How does a small helical protein take hold of a surface that is partly greasy and partly polar? On this target, a DUF4304 domain-containing protein from Anaerococcus, the site runs along a strand, through a loop and onto a helix, mixing hydrophobic side chains with charges and backbone groups. A binder has to cover the former without leaving the latter short of partners. All structures and outcomes here are computed, and none is a laboratory measurement.

The target sequence: MKTKEFIKRVEELGFKVNKGITRICIVSEGLTVATISTERVHYINCFCFVDIEWENQDKLFNLIVEYAKTPIEDREEEKKYYLKHRWIKNSINGKGYLNCFIHDDIMRLSSTLQDKSAKTQFTRKEIEEIKKKFDTDLKDFELVEVENENKHTSCI

The starting design, a 67-residue minibinder: SHPYIDRLRRILKETPFDDENRAGLQRTIRVLEEREKKMSKKEFDELARRAVEFYQRHAKALKELNQ

The binder meets the site with its second and third helices and the loop leading into the second. Each design is made from the best one so far, the incumbent, and compared with it.

What happens with L to M at position 32 together with H to G at position 58? The binder's L32 rests on the target's V50, while H58 only grazes the target's I44. The pair is predicted to impair binding, and no reliable pose emerges. Glycine may weaken the third helix, or methionine may fit less well, but the effects cannot be separated.

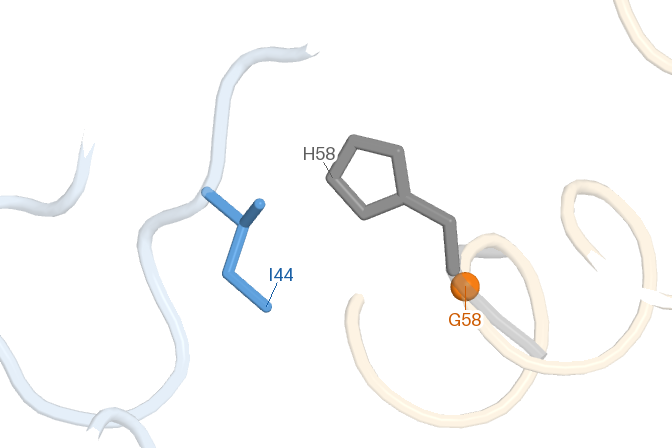
H to G at position 58 beside the target's I44, with the variant laid onto the earlier pose, the old side chain gray, the new one orange and target residues blue. The close-ups each come from a single predicted structure, whose polar contacts are dashed; some don't hold up in repeat predictions, and the text doesn't count them.

What about H to F at position 58, on its own? The histidine, again, hardly reaches the target's I44. This design scores far above the start and becomes the incumbent. F58 lies against the target's I44, C46 and F61, joining the strand to the helix. The likely reason is that a wholly nonpolar ring covers this hydrophobic patch better than a smaller, polar one.

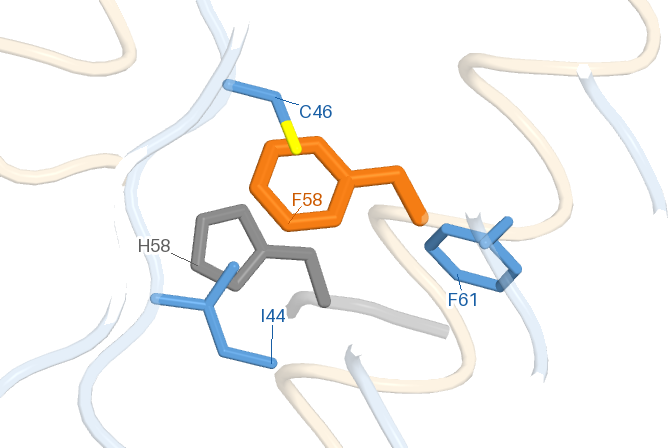
H to F at position 58, with the target's I44, C46 and F61.

How does L to Y at position 47 fare? The leucine, in the third helix, sits against the target's V50. The design underperforms in silico and is set aside. The tyrosine forms a hydrogen bond to the target's D51 but gives up V50, and an exposed hydrogen bond, competing with water, is probably poor payment for that packing.

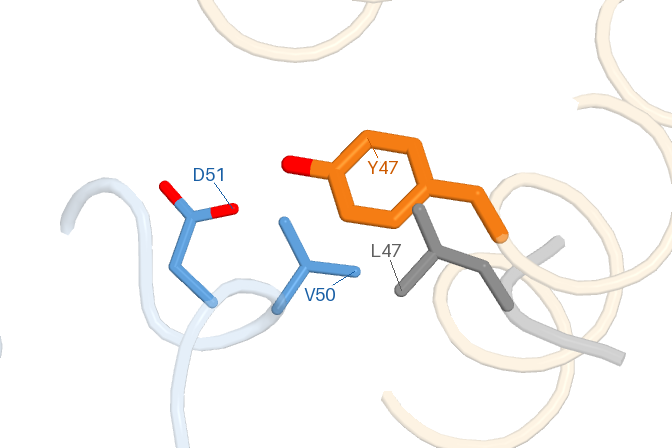
L to Y at position 47, with the target's V50 and D51.

What does F to W at position 54 do? This third-helix phenylalanine touches the target's C46, F49, Q57 and F61. The edit is computed to be unfavorable, so phenylalanine stays. Tryptophan keeps the other partners but loses F49, suggesting that its broader ring cannot settle into the same space.

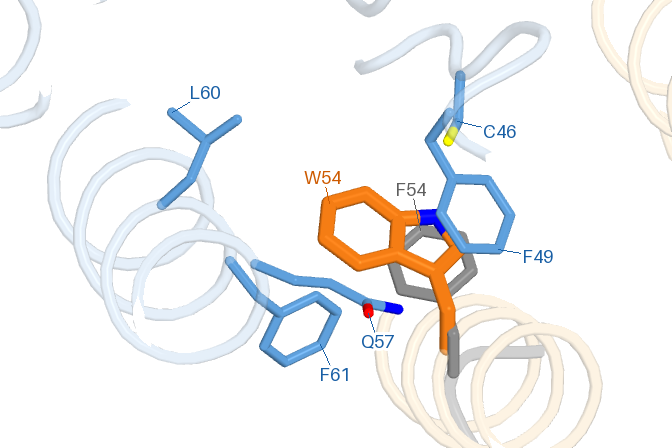
F to W at position 54, among the target's C46, F49, Q57, L60 and F61.

And D to N at position 18, combined with R to K at position 57? The binder's loop residue D18 hydrogen-bonds to the target's N45. Its R57 forms a salt bridge with the target's D58, leans on F61 and hydrogen-bonds to N62. The pair is predicted to improve binding, and both edits enter the incumbent. N18 now bonds to the target's Y43 as well as N45, while K57 keeps D58 and F61 but lets go of N62. The binder's E20 also regains a hydrogen bond to N45. A better polar fit along the strand is plausible, though neither edit can claim the credit alone.

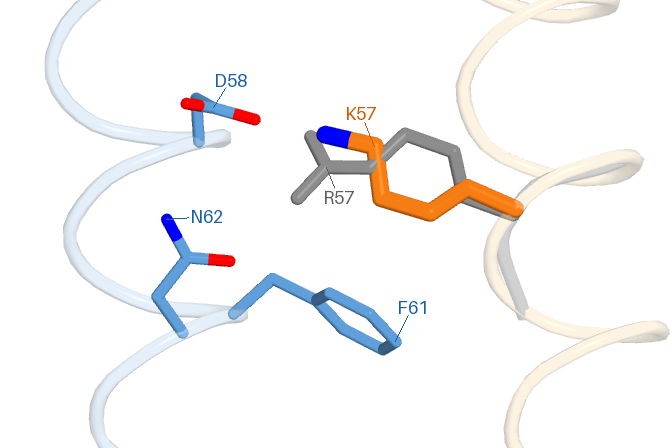
R to K at position 57, with the target's D58, F61 and N62.

What comes of N to Y at position 18 with L to T at position 65? N18 bonds to the target's Y43 and N45. L65, near the end of the third helix, lies against the target's H42 and K69 and bonds to H42 through its backbone. The combination is predicted to be severely damaging, and the binder finds no dependable placement. Tyrosine may crowd the strand, and threonine is shorter and less comfortable in a helix than leucine. Either could be responsible.

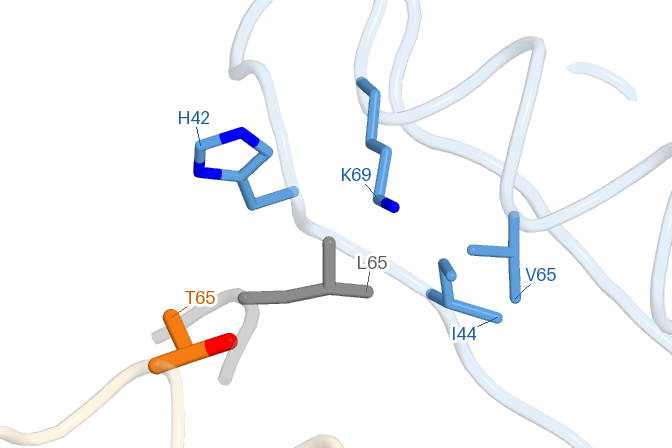
L to T at position 65, with the variant laid onto the earlier pose beside the target's H42, I44, V65 and K69.

What does a hydroxyl change, in F to Y at position 58? The incumbent's phenylalanine is in contact with the target's C46 and F61. The design scores below the incumbent. Y58 packs against I44, C46 and F61 and even hydrogen-bonds to the backbone of I44 and C46, but the binder's F54 trades the target's F49 and F61 for F47 and C48. Burying the hydroxyl and rearranging its neighbors may cost more than the new bonds return.

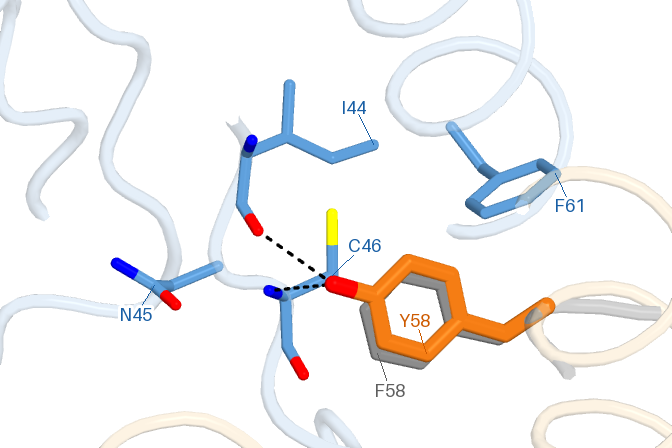
F to Y at position 58, with the target's I44, N45, C46 and F61.

How about F to N at position 58 plus L to S at position 65? F58 covers the target's C46 and F61, and L65 meets its H42 and K69. This design is computed to be strongly unfavorable. The pose shifts, N58 retains only F61, and S65 bonds to the backbone of the target's H42 and I44 while touching Y43. Both edits replace a large hydrophobic side chain with a small polar one, so lost nonpolar cover is a reasonable explanation, with the blame undivided.

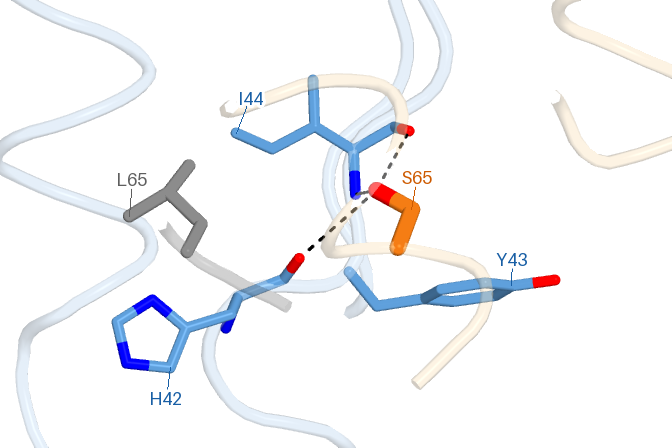
L to S at position 65, with the old binder laid onto the new pose beside the target's H42, Y43 and I44.

Does reversing a charge matter, as in R to D at position 50? The arginine, on the third helix, lies against the target's W54. The edit is predicted to be tolerated, with no real gain, and the incumbent stands. Aspartate also touches W54, so this contact seems to depend little on charge or length.

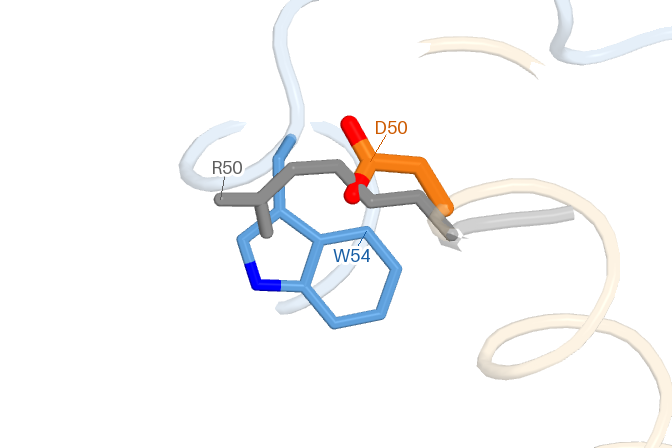
R to D at position 50, next to the target's W54.

What follows from F to K at position 58? The ring being replaced sits on the target's C46 and F61. The design falls far below the incumbent in silico. Lysine still touches both residues and adds a hydrogen bond to the C46 backbone, so the contacts alone look harmless. The likely cost is drawing a charge out of water into a hydrophobic patch with no salt bridge to compensate.

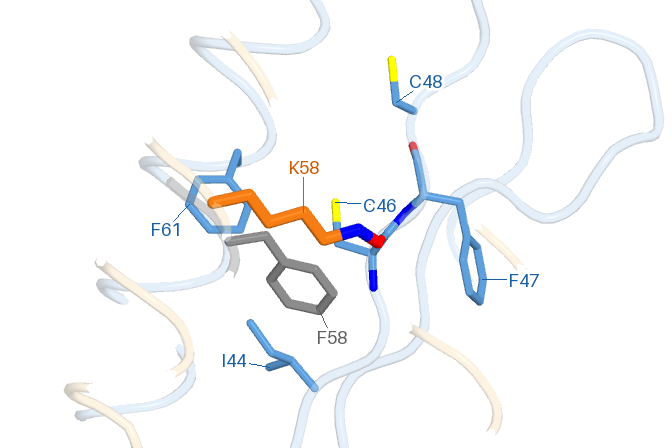
F to K at position 58, with the target's I44, C46, F47, C48 and F61.

What is the effect of T to L at position 28? This threonine, in the second helix, makes only glancing contact with the target's F47, C48 and V50. The edit is predicted to be advantageous and is carried forward. L28 packs against the target's C48, which the binder's V31 no longer does, and the binder's F54 exchanges F49 for the target's F47, C48 and W54. Leucine probably helps by reaching farther with a nonpolar surface, and it also suits a helix better.

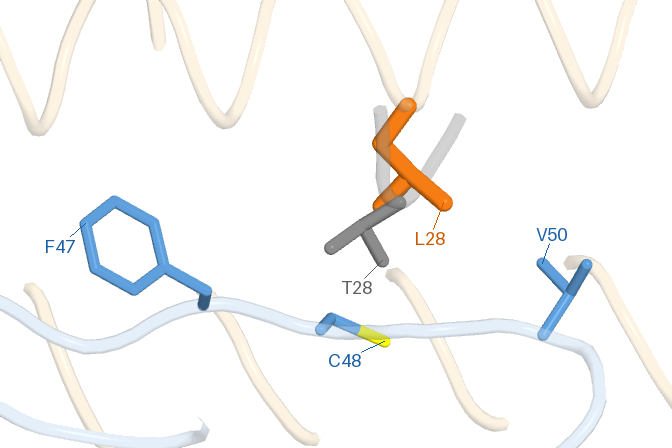
T to L at position 28, with the target's F47, C48 and V50.

Where does N to Y at position 21 lead? From the second helix, N21 hydrogen-bonds to the backbone of the target's I44 and C46, and both bonds to and touches N45. The edit is predicted to impair binding severely, leaving no trustworthy pose. An asparagine amide can donate and accept hydrogen bonds along a strand's edge, and a bulky ring presumably cannot do so in the same space.

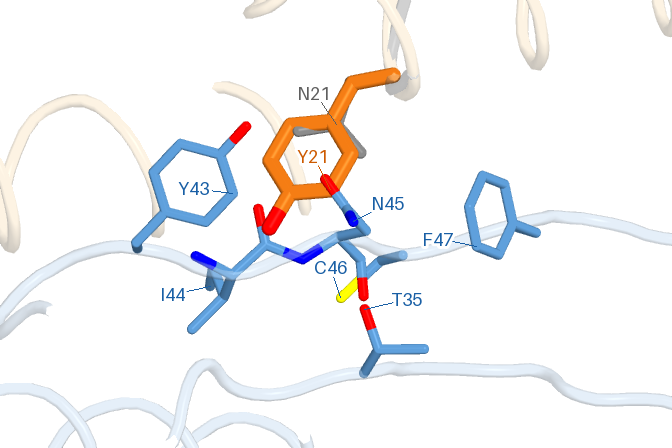
N to Y at position 21, with the variant laid onto the earlier pose beside the target's T35 and Y43 through F47.

What about the neighboring residue, with E to R at position 20? The glutamate forms a salt bridge with the target's R23 and both touches and hydrogen-bonds to N45. The design scores about level with the incumbent and is not adopted. R20 still touches N45 but brings a positive charge close to R23, and the binder's N18 loses its bond to the target's Y43. The contacts do not explain why this costs so little.

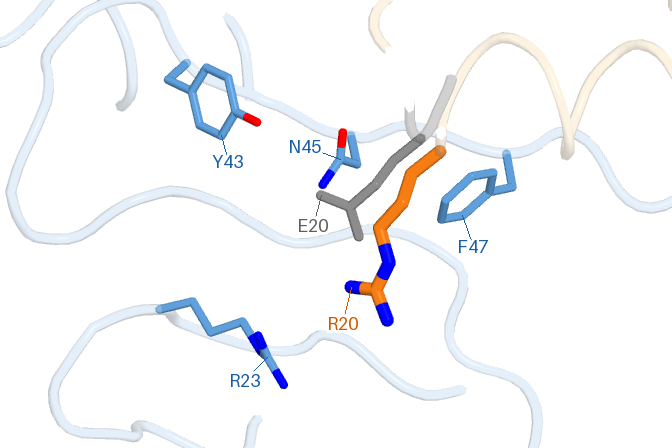
E to R at position 20, with the target's R23, Y43, N45 and F47.

Does branching matter, in L to I at position 47? The leucine's partner is still the target's V50. The edit is computed to be neutral, and leucine remains. Isoleucine keeps the V50 contact that tyrosine lost, suggesting that either aliphatic shape will serve.

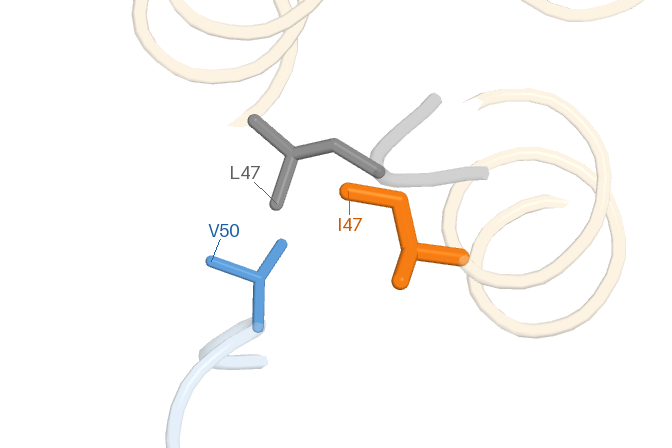
L to I at position 47, beside the target's V50.

How do R to K at position 35 and Q to S at position 67 fare together? R35, on the second helix, pairs with the target's D51, while the terminal Q67 has no lasting contact. The pair is predicted to be tolerated, and the incumbent is unchanged. K35 rests on the target's V50 in place of the salt bridge, and S67 stays free. The bridge appears dispensable, perhaps because water screens it.

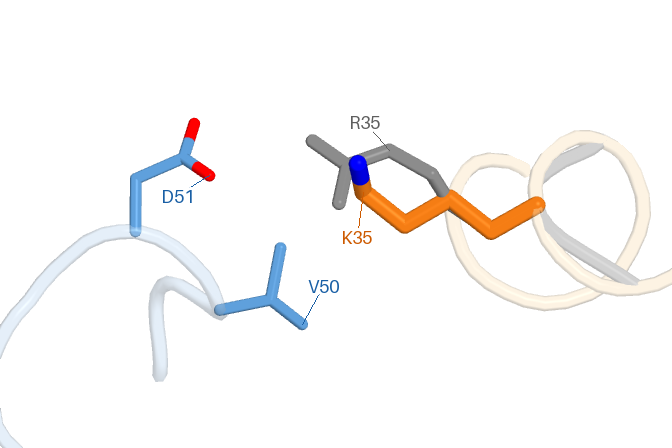
R to K at position 35, with the old binder laid onto the new pose beside the target's V50 and D51.

What happens with N to T at position 21 alongside F to Y at position 54? N21 bonds along the target's strand from I44 to C46, and F54 contacts the target's C46, F47, C48, W54, Q57 and F61. The design performs much like the incumbent in silico and is not kept. T21 preserves hydrogen bonds to N45 and the C46 backbone, while the binder's N18 leaves Y43 and N45 to take over the I44 backbone. Y54 loses C46 and W54 but holds the rest. A small polar residue seems able to sustain the strand bonding, though one edit could be masking the other.

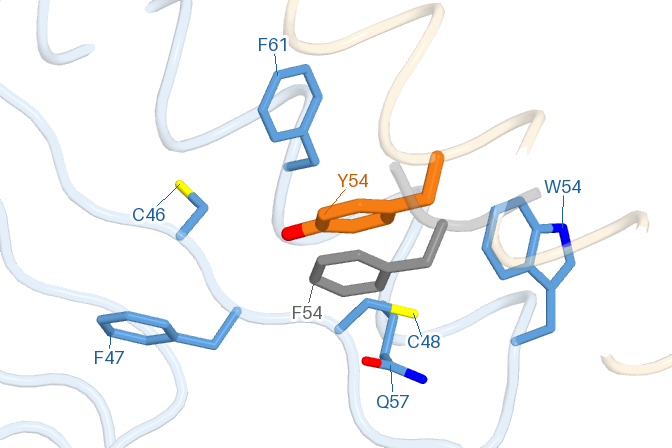
F to Y at position 54, with the target's C46, F47, C48, W54, Q57 and F61.

What does N to V at position 18 bring? The loop asparagine hydrogen-bonds to the target's Y43 and N45. The edit is predicted to be highly damaging. Valine scarcely meets either residue and has no polar group to offer them, which probably explains the loss. Its branched shape may also suit the loop poorly.

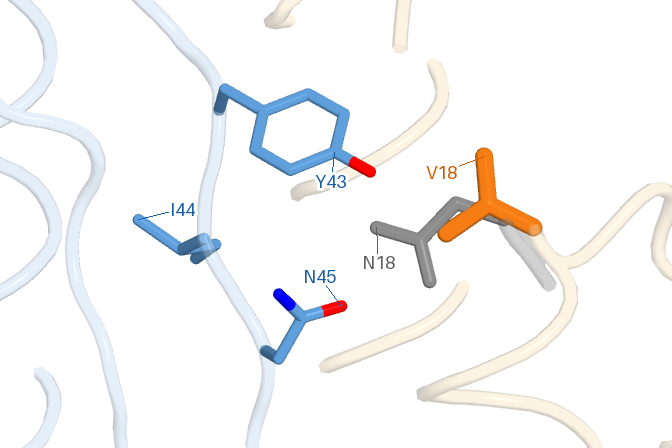
N to V at position 18, with the target's Y43, I44 and N45.

And N to L at position 21? The asparagine's partners are the target's N45 and the backbone of I44 and C46. The design scores far below the incumbent. Leucine still touches N45, but this position's hydrogen bonds vanish, as does the bond from the binder's N18 to Y43. Since leucine is close to asparagine in size, the result points to missing polar groups more than to bulk.

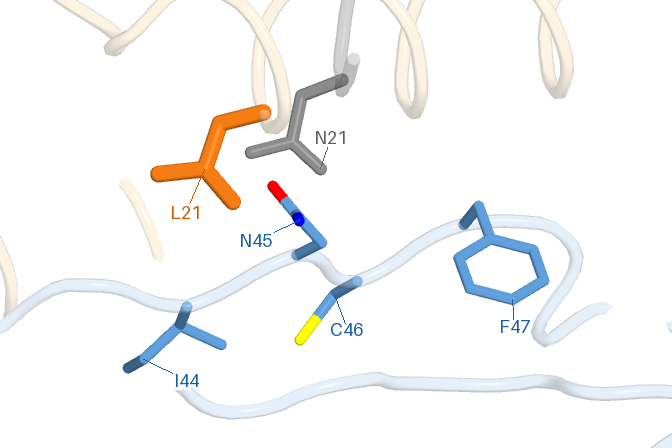
N to L at position 21, with the target's I44, N45, C46 and F47.

The best design overall carries D to N at position 18, T to L at position 28, R to K at position 57 and H to F at position 58. It scores far above the start, and its interface is predicted with confidence.

Its sequence: SHPYIDRLRRILKETPFNDENRAGLQRLIRVLEEREKKMSKKEFDELARRAVEFYQKFAKALKELNQ

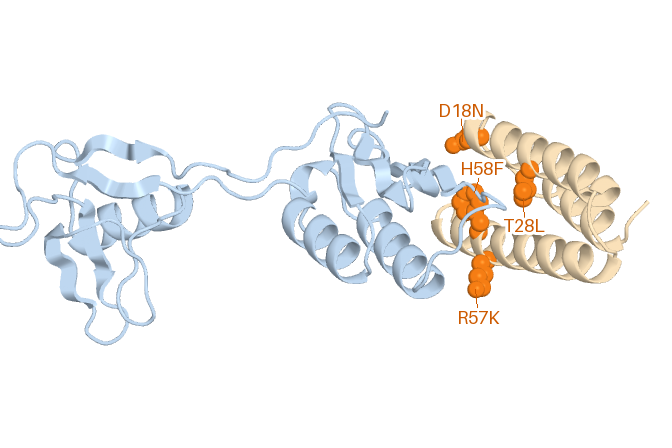
The final complex, with the target pale blue, the binder pale orange and the side chains that differ from the start as orange spheres.

The predictions favor a binder that treats the two chemistries of this site separately. Along the target's strand from Y43 to C46, they favor compact hydrogen-bonding side chains at binder positions 18 and 21. Asparagine serves at both, threonine at 21 passes in one paired design, and greasy or bulky replacements are best avoided.

Over the hydrophobic surface, they favor phenylalanine at binder position 58, against the target's I44 and C46, and at position 54, between the target's strand and helix. Polar or charged groups at 58 fare worse even when they add hydrogen bonds, as does tryptophan at 54. Leucine is favored at 28, against the target's C48, and leucine or isoleucine over tyrosine at 47, against the target's V50. Leucine at 65 is prudent to keep, though it is only ever changed alongside another edit.

Charge appears to matter less around this core. The binder's K57 pairs with the target's D58 but is never tested alone, and positions 20, 35 and 50 accept substitutions with little predicted effect. The predictions reward nonpolar cover on the hydrophobic patch and small polar partners for the strand, with neither traded for the other.